Scientist: The target is the bacterial addiction module toxin RelE: MAKKYVVVITPSAQKDLNEIKSYFTNVLKTSSNSVFEKFLEQVRILKNHPFTYSVHQDPLLKLIGYRVIPIDNYLMFYVVRGNVVQIHRVLYAKRNYMLLLGFEK

The starting nanobody, numbered sequentially like the target, is: QVQLVESGGGLVQAGGSLRLSCAASGSISSIETTGWYRQAPGKQRELVAAISRDGTTAYADSVKGRFTLSRDNAKNTVYLQMNSLKPEDTAVYYCNVFDVFAYWGQGTQVTVSS

Folding the sequences together gives this model.
Amino acid sequence: MAKKYVVVITPSAQKDLNEIKSYFTNVLKTSSNSVFEKFLEQVRILKNHPFTYSVHQDPLLKLIGYRVIPIDNYLMFYVVRGNVVQIHRVLYAKRNYMLLLGFEK
Amino acid sequence: QVQLVESGGGLVQAGGSLRLSCAASGSISSIETTGWYRQAPGKQRELVAAISRDGTTAYADSVKGRFTLSRDNAKNTVYLQMNSLKPEDTAVYYCNVFDVFAYWGQGTQVTVSS
């Protein structure tokens, strides 16, 4: 059977998800949670298949080993370290995520 | 909503042992990952140990062989048994649970004197 992984979330990714929830609740005035269920689905897939998405092509993201999953209008950035999958960021896809990840000034 | 209460921290001599507990309100068995993190002064919070819903565990290299994570679903409690403690293990230890969102306890201080 394939190797099993433990999926963890960084404080930065937690903050990203909290901001997305706050946007839905406070700005859009909606209780929709479908995007969060899709995030959970991907977390469960990553426990067994963390390499389904290839490493990002950008040289800086590739150096760190970032892999990216598109979920609706968001990108989930993660890395694999040993048997741990670390979710680092969840960012709106149309933003400058290179800036938000700290690679640009 | 999940509330987490850590306990079991304290002052201990190097080579000693402590057992940390994290009691959760709500069903811990439905959570994707439960774990312990630690943060020493001036450093970033780091993963110490985690356990997935299916029982798979992971440990930081610095604690492998010395720390053991266990889970008691009937009590909604996760334990971190810390043996052979070193001064480098001095930190605030945080319990964390993750399902869709992450929830953190307030932390418990562990201080290891040389």
């Amino acid at each position: 059977m394939a190797k099993k992984y433990v999926v963890v979330i960084t404080p930065s990714a937690q903050k990203d998800l909290n901001e997305i929830k706050s946007y839905f609740t406070n700005v859009l005035k909606t209780s929709s949670n479908s995007v969060f269920e899709k995030f959970l689905e991907q977390v469960r897939i990553l426990k067994n298949h963390p390499f389904t998405y290839s490493v990002h092509q950008d040289p800086l993201l590739k150096l760190i080993g970032y892999r990216v999953i598109p979920i609706d209008n968001y990108l989930m950035f993660y890395v694999v370290r040993g048997n741990v999958v670390q979710i680092h960021r969840v960012l709106y896809a149309k933003r400058n995520y290179m800036l938000l990840l700290g690679f640009e000034k | 909503q999940v509330q987490l209460v850590e306990s079991g921290g304290g002052l201990v001599q190097a080579g000693g042992s402590l057992r940390l507990s994290c009691a959760a309100s709500g069903s811990i068995s439905s959570i994707e990952t439960t774990g312990w993190y630690r943060q020493a002064p001036g450093k970033q919070r780091e993963l110490v140990a985690a356990i997935s819903r299916d029982g798979t565990t992971a440990y930081a290299d610095s604690v492998k062989g010395r720390f053991t994570l266990s889970r008691d679903n009937a009590k909604n409690t996760v334990y971190l048994q810390m043996n052979s403690l070193k001064p480098e293990d001095t930190a605030v230890y945080y319990c964390n649970v993750f399902d869709v969102f992450a929830y953190w306890g307030q932390g418990t201080q562990v201080t290891v004197s040389s």

Colleague: All structures and binding effects here are computed predictions, not measurements.

Scientist: Does D99R reduce the binder's affinity?

Colleague: No, predicted affinity increases. In CDR3, D99 only grazes target L40, whereas arginine packs against it. The longer side chain probably gains enough contact to offset a like charge near target R44. This mutant becomes the template, the best design so far.

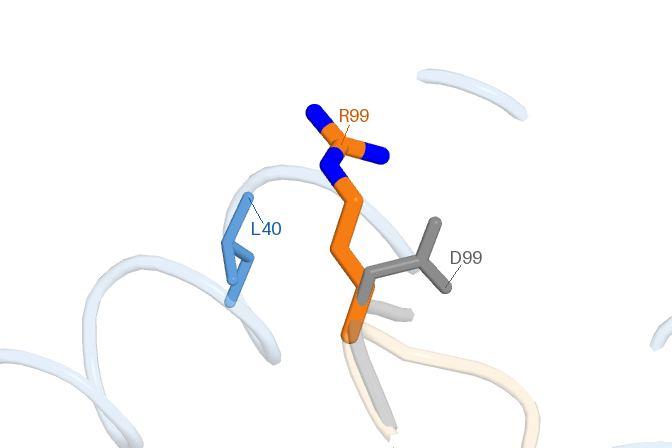
D99R beside target L40, with the old side chain gray, the new one orange and target residues blue. Each close-up shows one of several predicted models, with close polar atoms joined by dashes; the text goes by what most predictions agree on, which may be fewer bonds.

Scientist: Compared with the template, does R99Q+A102N improve binding?

Colleague: No, predicted binding declines. N102, also in CDR3, adds a hydrogen bond to the backbone of target I9, but Q99 nearly loses L40, and binder E32 stops packing on target R44. The losses may outweigh the new bond.

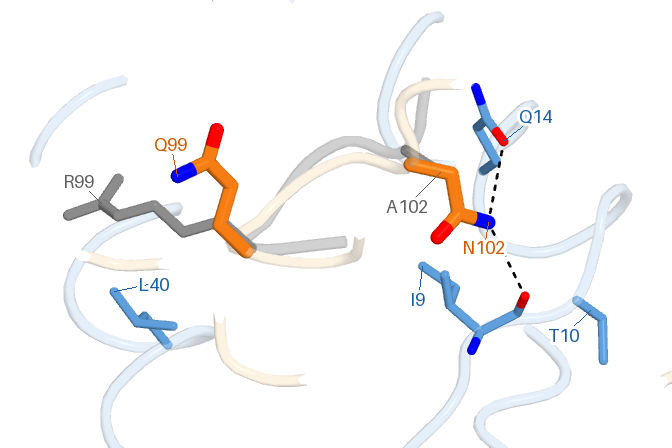
R99Q+A102N with target I9, T10, Q14 and L40.

Scientist: How would you rate S30R+F101P?

Colleague: Most likely very harmful, with no reliable binding pose predicted. S30 in CDR1 only brushes target R44, while F101 in CDR3 packs against target L17, K21 and F36. Losing that ring could be costly, but so could placing arginine near R44.

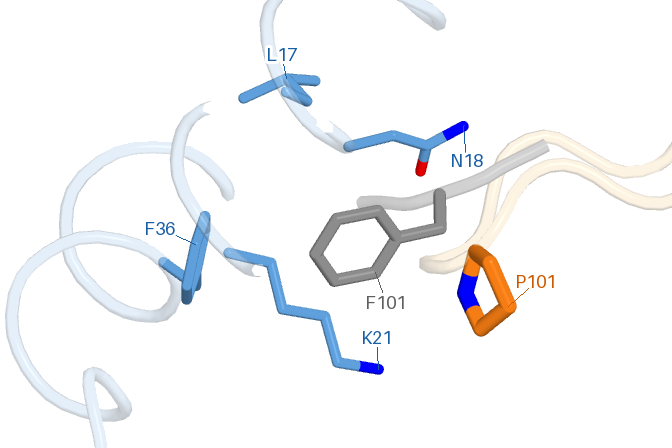
F101P laid onto the template's pose, with target L17, N18, K21 and F36.

Scientist: If D54W+F101L were the only difference from the template, would binding stay the same?

Colleague: No, it is predicted to fall sharply, again without a dependable pose. D54 in CDR2 lightly touches target K4, and tryptophan removes its complementary charge. Leucine keeps 101 hydrophobic but lacks the broad ring. Either could be responsible.

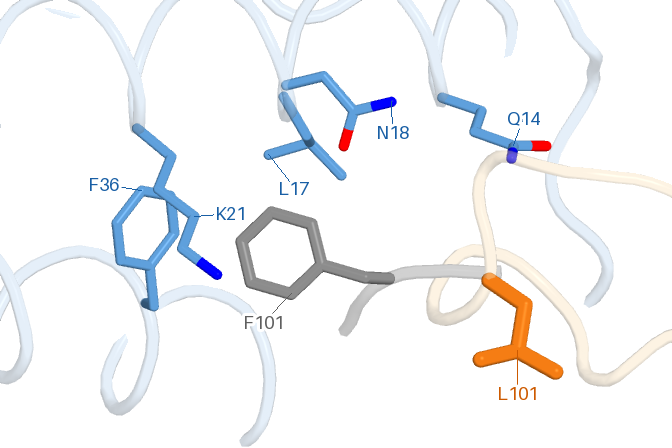
F101L laid onto the template's pose, with target Q14, L17, N18, K21 and F36.

Scientist: Does R53S+F101L reduce affinity?

Colleague: Yes, predicted affinity drops steeply. In CDR2, serine replaces a positive charge near target R44 and hydrogen-bonds to target K47. However, L101 hardly reaches phenylalanine's former partners, and binder E32 loses its packing on L40 and R44 and its R44 salt bridge. Leucine may be too small here.

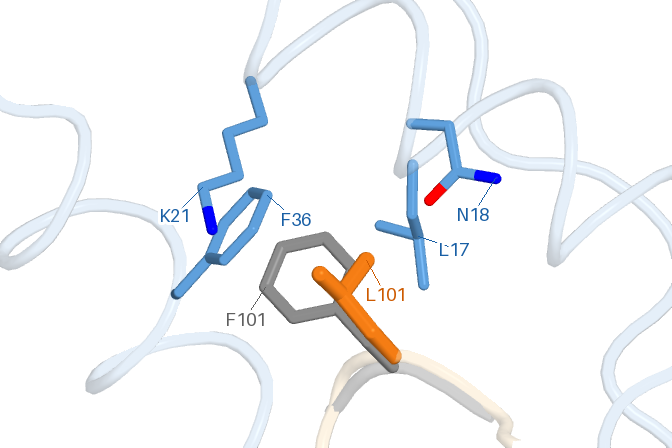
F101L with target L17, N18, K21 and F36.

Scientist: Does E32L improve on the template?

Colleague: No, predicted binding is far worse, and the pose becomes uncertain. E32 in CDR1 forms salt bridges with target R44 and K47. Leucine could still pack, but cannot pair with those charges, so the acid appears important.

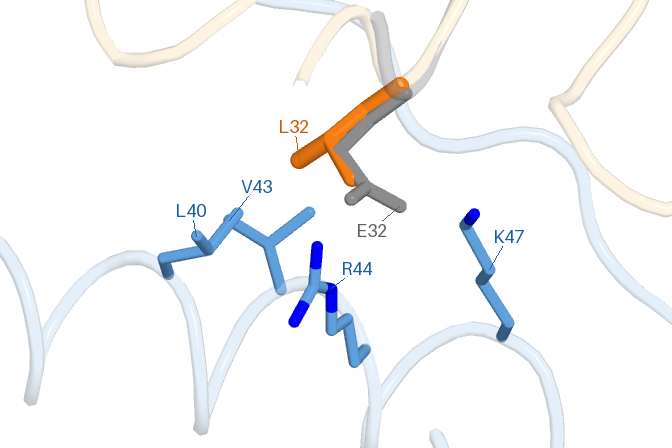
E32L laid onto the template's pose, with target L40, V43, R44 and K47.

Scientist: What is your rating of F101W?

Colleague: Harmful, by the prediction. Tryptophan retains the contacts with target L17, K21 and F36, but binder F98 loses its packing on target V7. The larger ring may nudge CDR3 out of place.

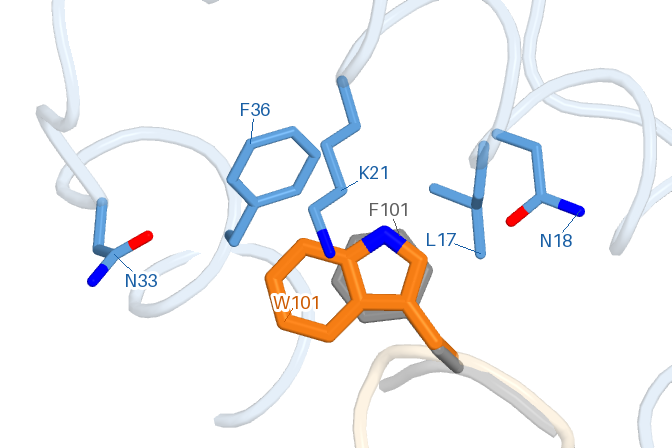
F101W with target L17, N18, K21, N33 and F36.

Scientist: With V100M alone, would binding be unchanged?

Colleague: No, it is expected to weaken greatly, leaving no trustworthy pose. V100 in CDR3 sits against F36 and F39 on a target helix. Methionine is also hydrophobic, so its length and flexibility may be the problem.

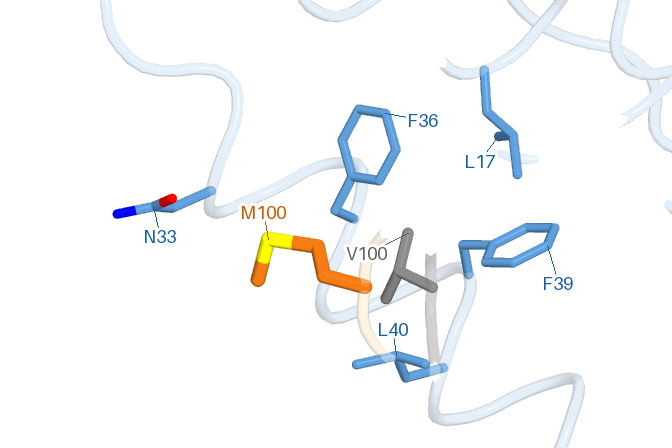
V100M with target L17, N33, F36, F39 and L40.

Scientist: Does R53E cost affinity?

Colleague: No, predicted affinity holds steady. Glutamate removes the like charge near target R44 but makes only marginal contact with K47. Reversing the charge apparently achieves little without close pairing, and the template keeps R53.

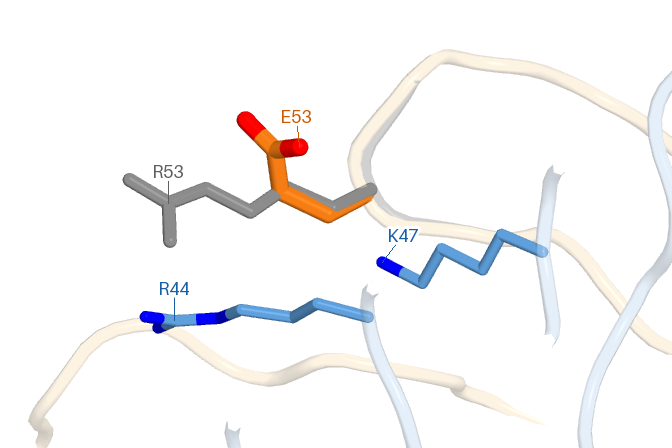
R53E with target R44 and K47.

Scientist: Does F101Y bind better than the template?

Colleague: No, computed binding is much poorer, with no convincing pose. Tyrosine adds just a hydroxyl to the ring lying against target L17, K21 and F36. That site may lack room or a polar partner for it.

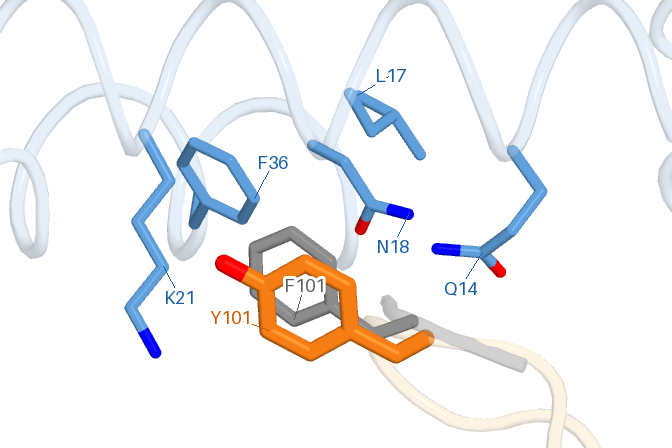
F101Y with target Q14, L17, N18, K21 and F36.

Scientist: How does F98V+V100W rate?

Colleague: Most likely very damaging, as no reliable pose is predicted. F98 in CDR3 spans V7 and I9 on a target strand and F39 and V43 on a helix. Valine could leave a gap there, while tryptophan at 100 could crowd target F36 and F39.

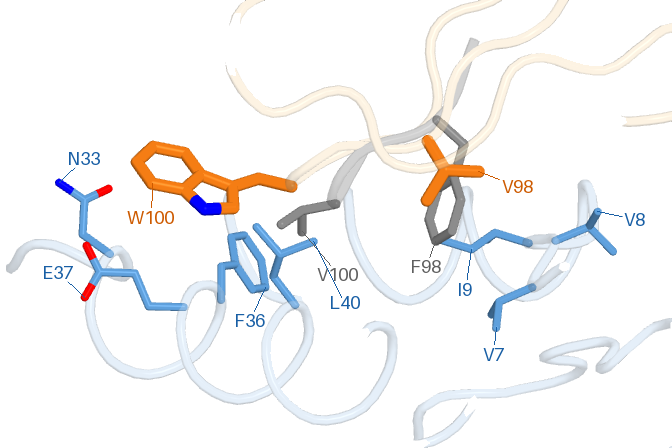
F98V+V100W with target V7, V8, I9, N33, F36, E37 and L40.

Scientist: Would A50Q+R99K leave binding as it is?

Colleague: No, predicted binding falls sharply. A50 in CDR2 just skims target V6 and V8, whereas glutamine packs on V8 and hydrogen-bonds to V7's backbone. K99 has no lasting contact, and the pose shifts. Binder Y37 and N96 gain hydrogen bonds, but binder T33 loses its bond to V7's backbone, and E32 its R44 salt bridge. The new contacts seem a poor exchange.

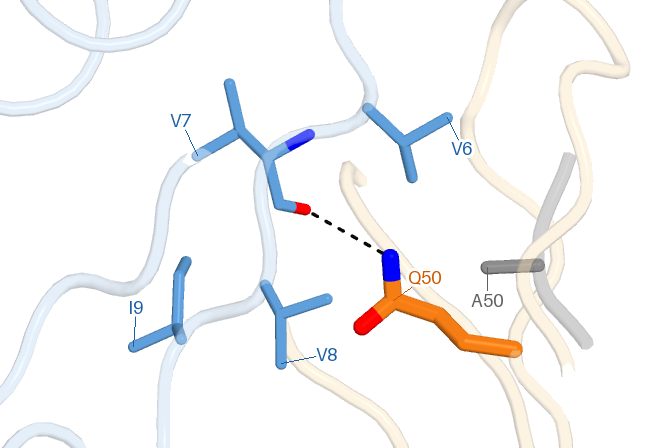
A50Q with target V6, V7, V8 and I9.

Scientist: Does R53S+F98W lower affinity?

Colleague: No, predicted affinity rises. W98 keeps phenylalanine's partners and adds target V8, binder V100 gains target L17, and S53 hydrogen-bonds to K47. Binder E32 loses the same L40 and R44 contacts as in R53S+F101L, so that loss is apparently tolerable. Fuller hydrophobic packing and the new bond may both help, though neither mutation appears alone. Both join D99R in the template.

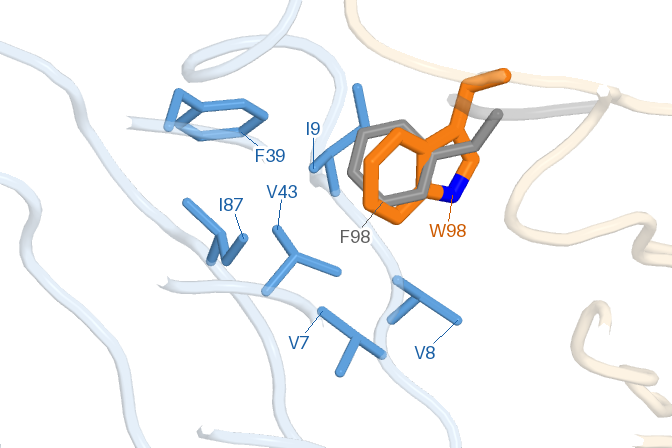
F98W with target V7, V8, I9, F39, V43 and I87.

Scientist: Does D54T+T56E improve on this template?

Colleague: No, predicted binding declines. Binder D54 now has a salt bridge to target K4, which threonine trades for a hydrogen bond to K47. E56, also in CDR2, keeps T56's packing on K4 but loses target V6, and forms no replacement bridge. Both losses may count.

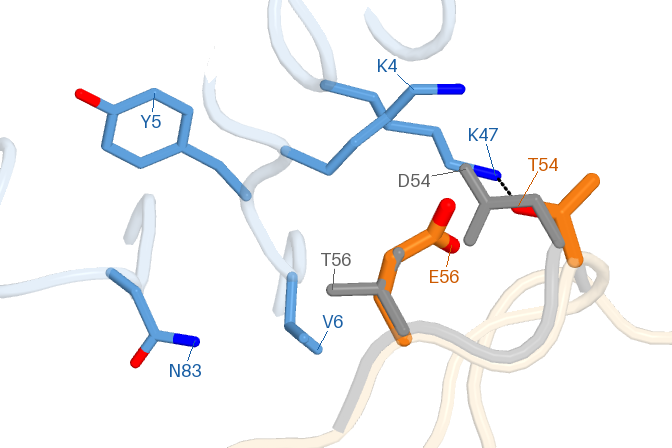
D54T+T56E with target K4, Y5, V6, K47 and N83.

Scientist: How would you judge T33V+D54R?

Colleague: Very harmful, most likely, and the predicted pose is unreliable. In CDR1, valine lacks the hydroxyl that T33 uses to bond to target V7's backbone. Arginine at 54 puts a positive charge where aspartate pairs with K4. Their effects cannot be separated.

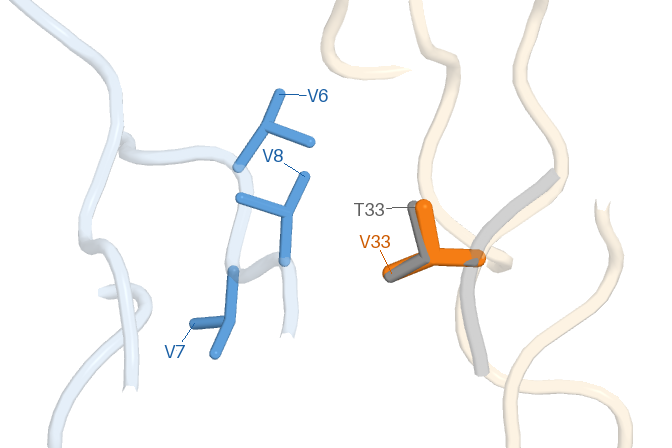
T33V laid onto the template's pose, with target V6, V7 and V8.

Scientist: If only A50I changed, would binding stay level?

Colleague: No, a large decrease is predicted. Isoleucine packs on target V6 and V8, which alanine only skims, and binder R99 gains a salt bridge to target E37. Yet T33 loses its bond to V7, E32 its packing on K47, and V100 its contact with L17. As with glutamine, extra bulk at 50 may displace the binder.

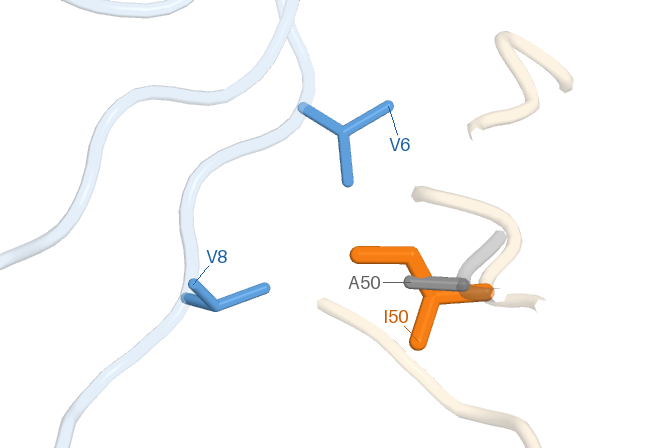
A50I with target V6 and V8.

Scientist: Does A102S reduce affinity?

Colleague: No, predicted affinity is about the same. Serine keeps alanine's packing on target Q14 and adds a hydrogen bond to it, perhaps only replacing one with water. The template keeps alanine.

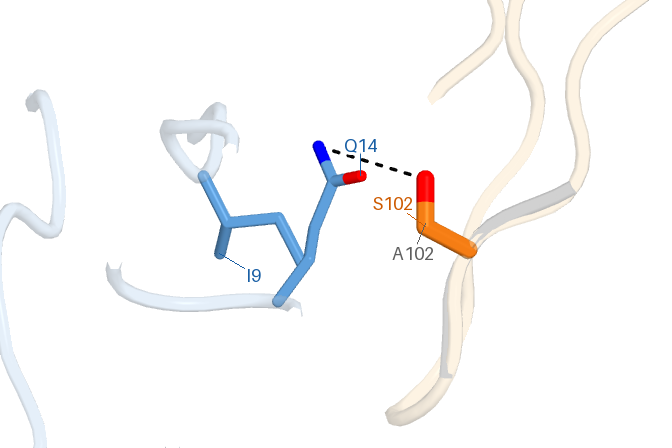
A102S with target I9 and Q14.

Scientist: Which design is best overall?

Colleague: R53S+F98W+D99R, which has a confidently modelled interface and is predicted to bind far better than the start: QVQLVESGGGLVQAGGSLRLSCAASGSISSIETTGWYRQAPGKQRELVAAISSDGTTAYADSVKGRFTLSRDNAKNTVYLQMNSLKPEDTAVYYCNVWRVFAYWGQGTQVTVSS

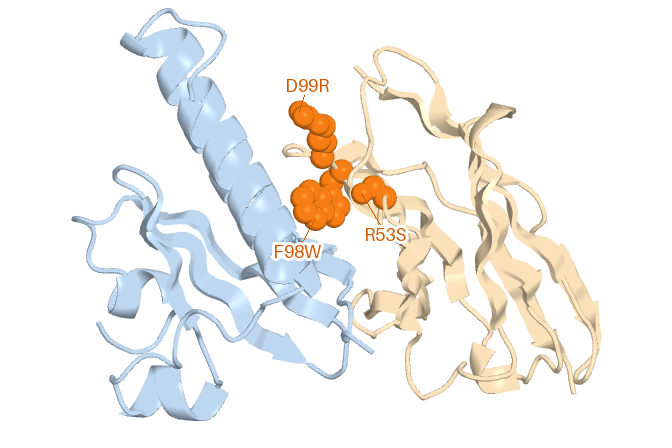
The final complex, with the target pale blue, the binder pale orange, and the side chains at 53, 98 and 99 as orange spheres.

Scientist: What does this target want from a binder?

Colleague: The predictions favor a closely fitted, hydrophobic CDR3. That means a large aromatic at 98 between the target's V7–I9 strand and F39 and V43, arginine at 99 reaching L40, compact valine at 100 against F36 and F39, and phenylalanine at 101 against L17, K21 and F36. Alanine or serine suits 102, beside target Q14.

Around that core, they favor an acid at binder position 32 for target K47. With less certainty, since the evidence comes from paired mutations, they also favor T33 bonding to V7's backbone, S53 bonding to K47, D54 pairing with K4, and T56 packing on V6.

They argue against enlarging binder positions 50 or 100, replacing F101 even with another aromatic, and gaining new contacts at the expense of the T33 hydrogen bond.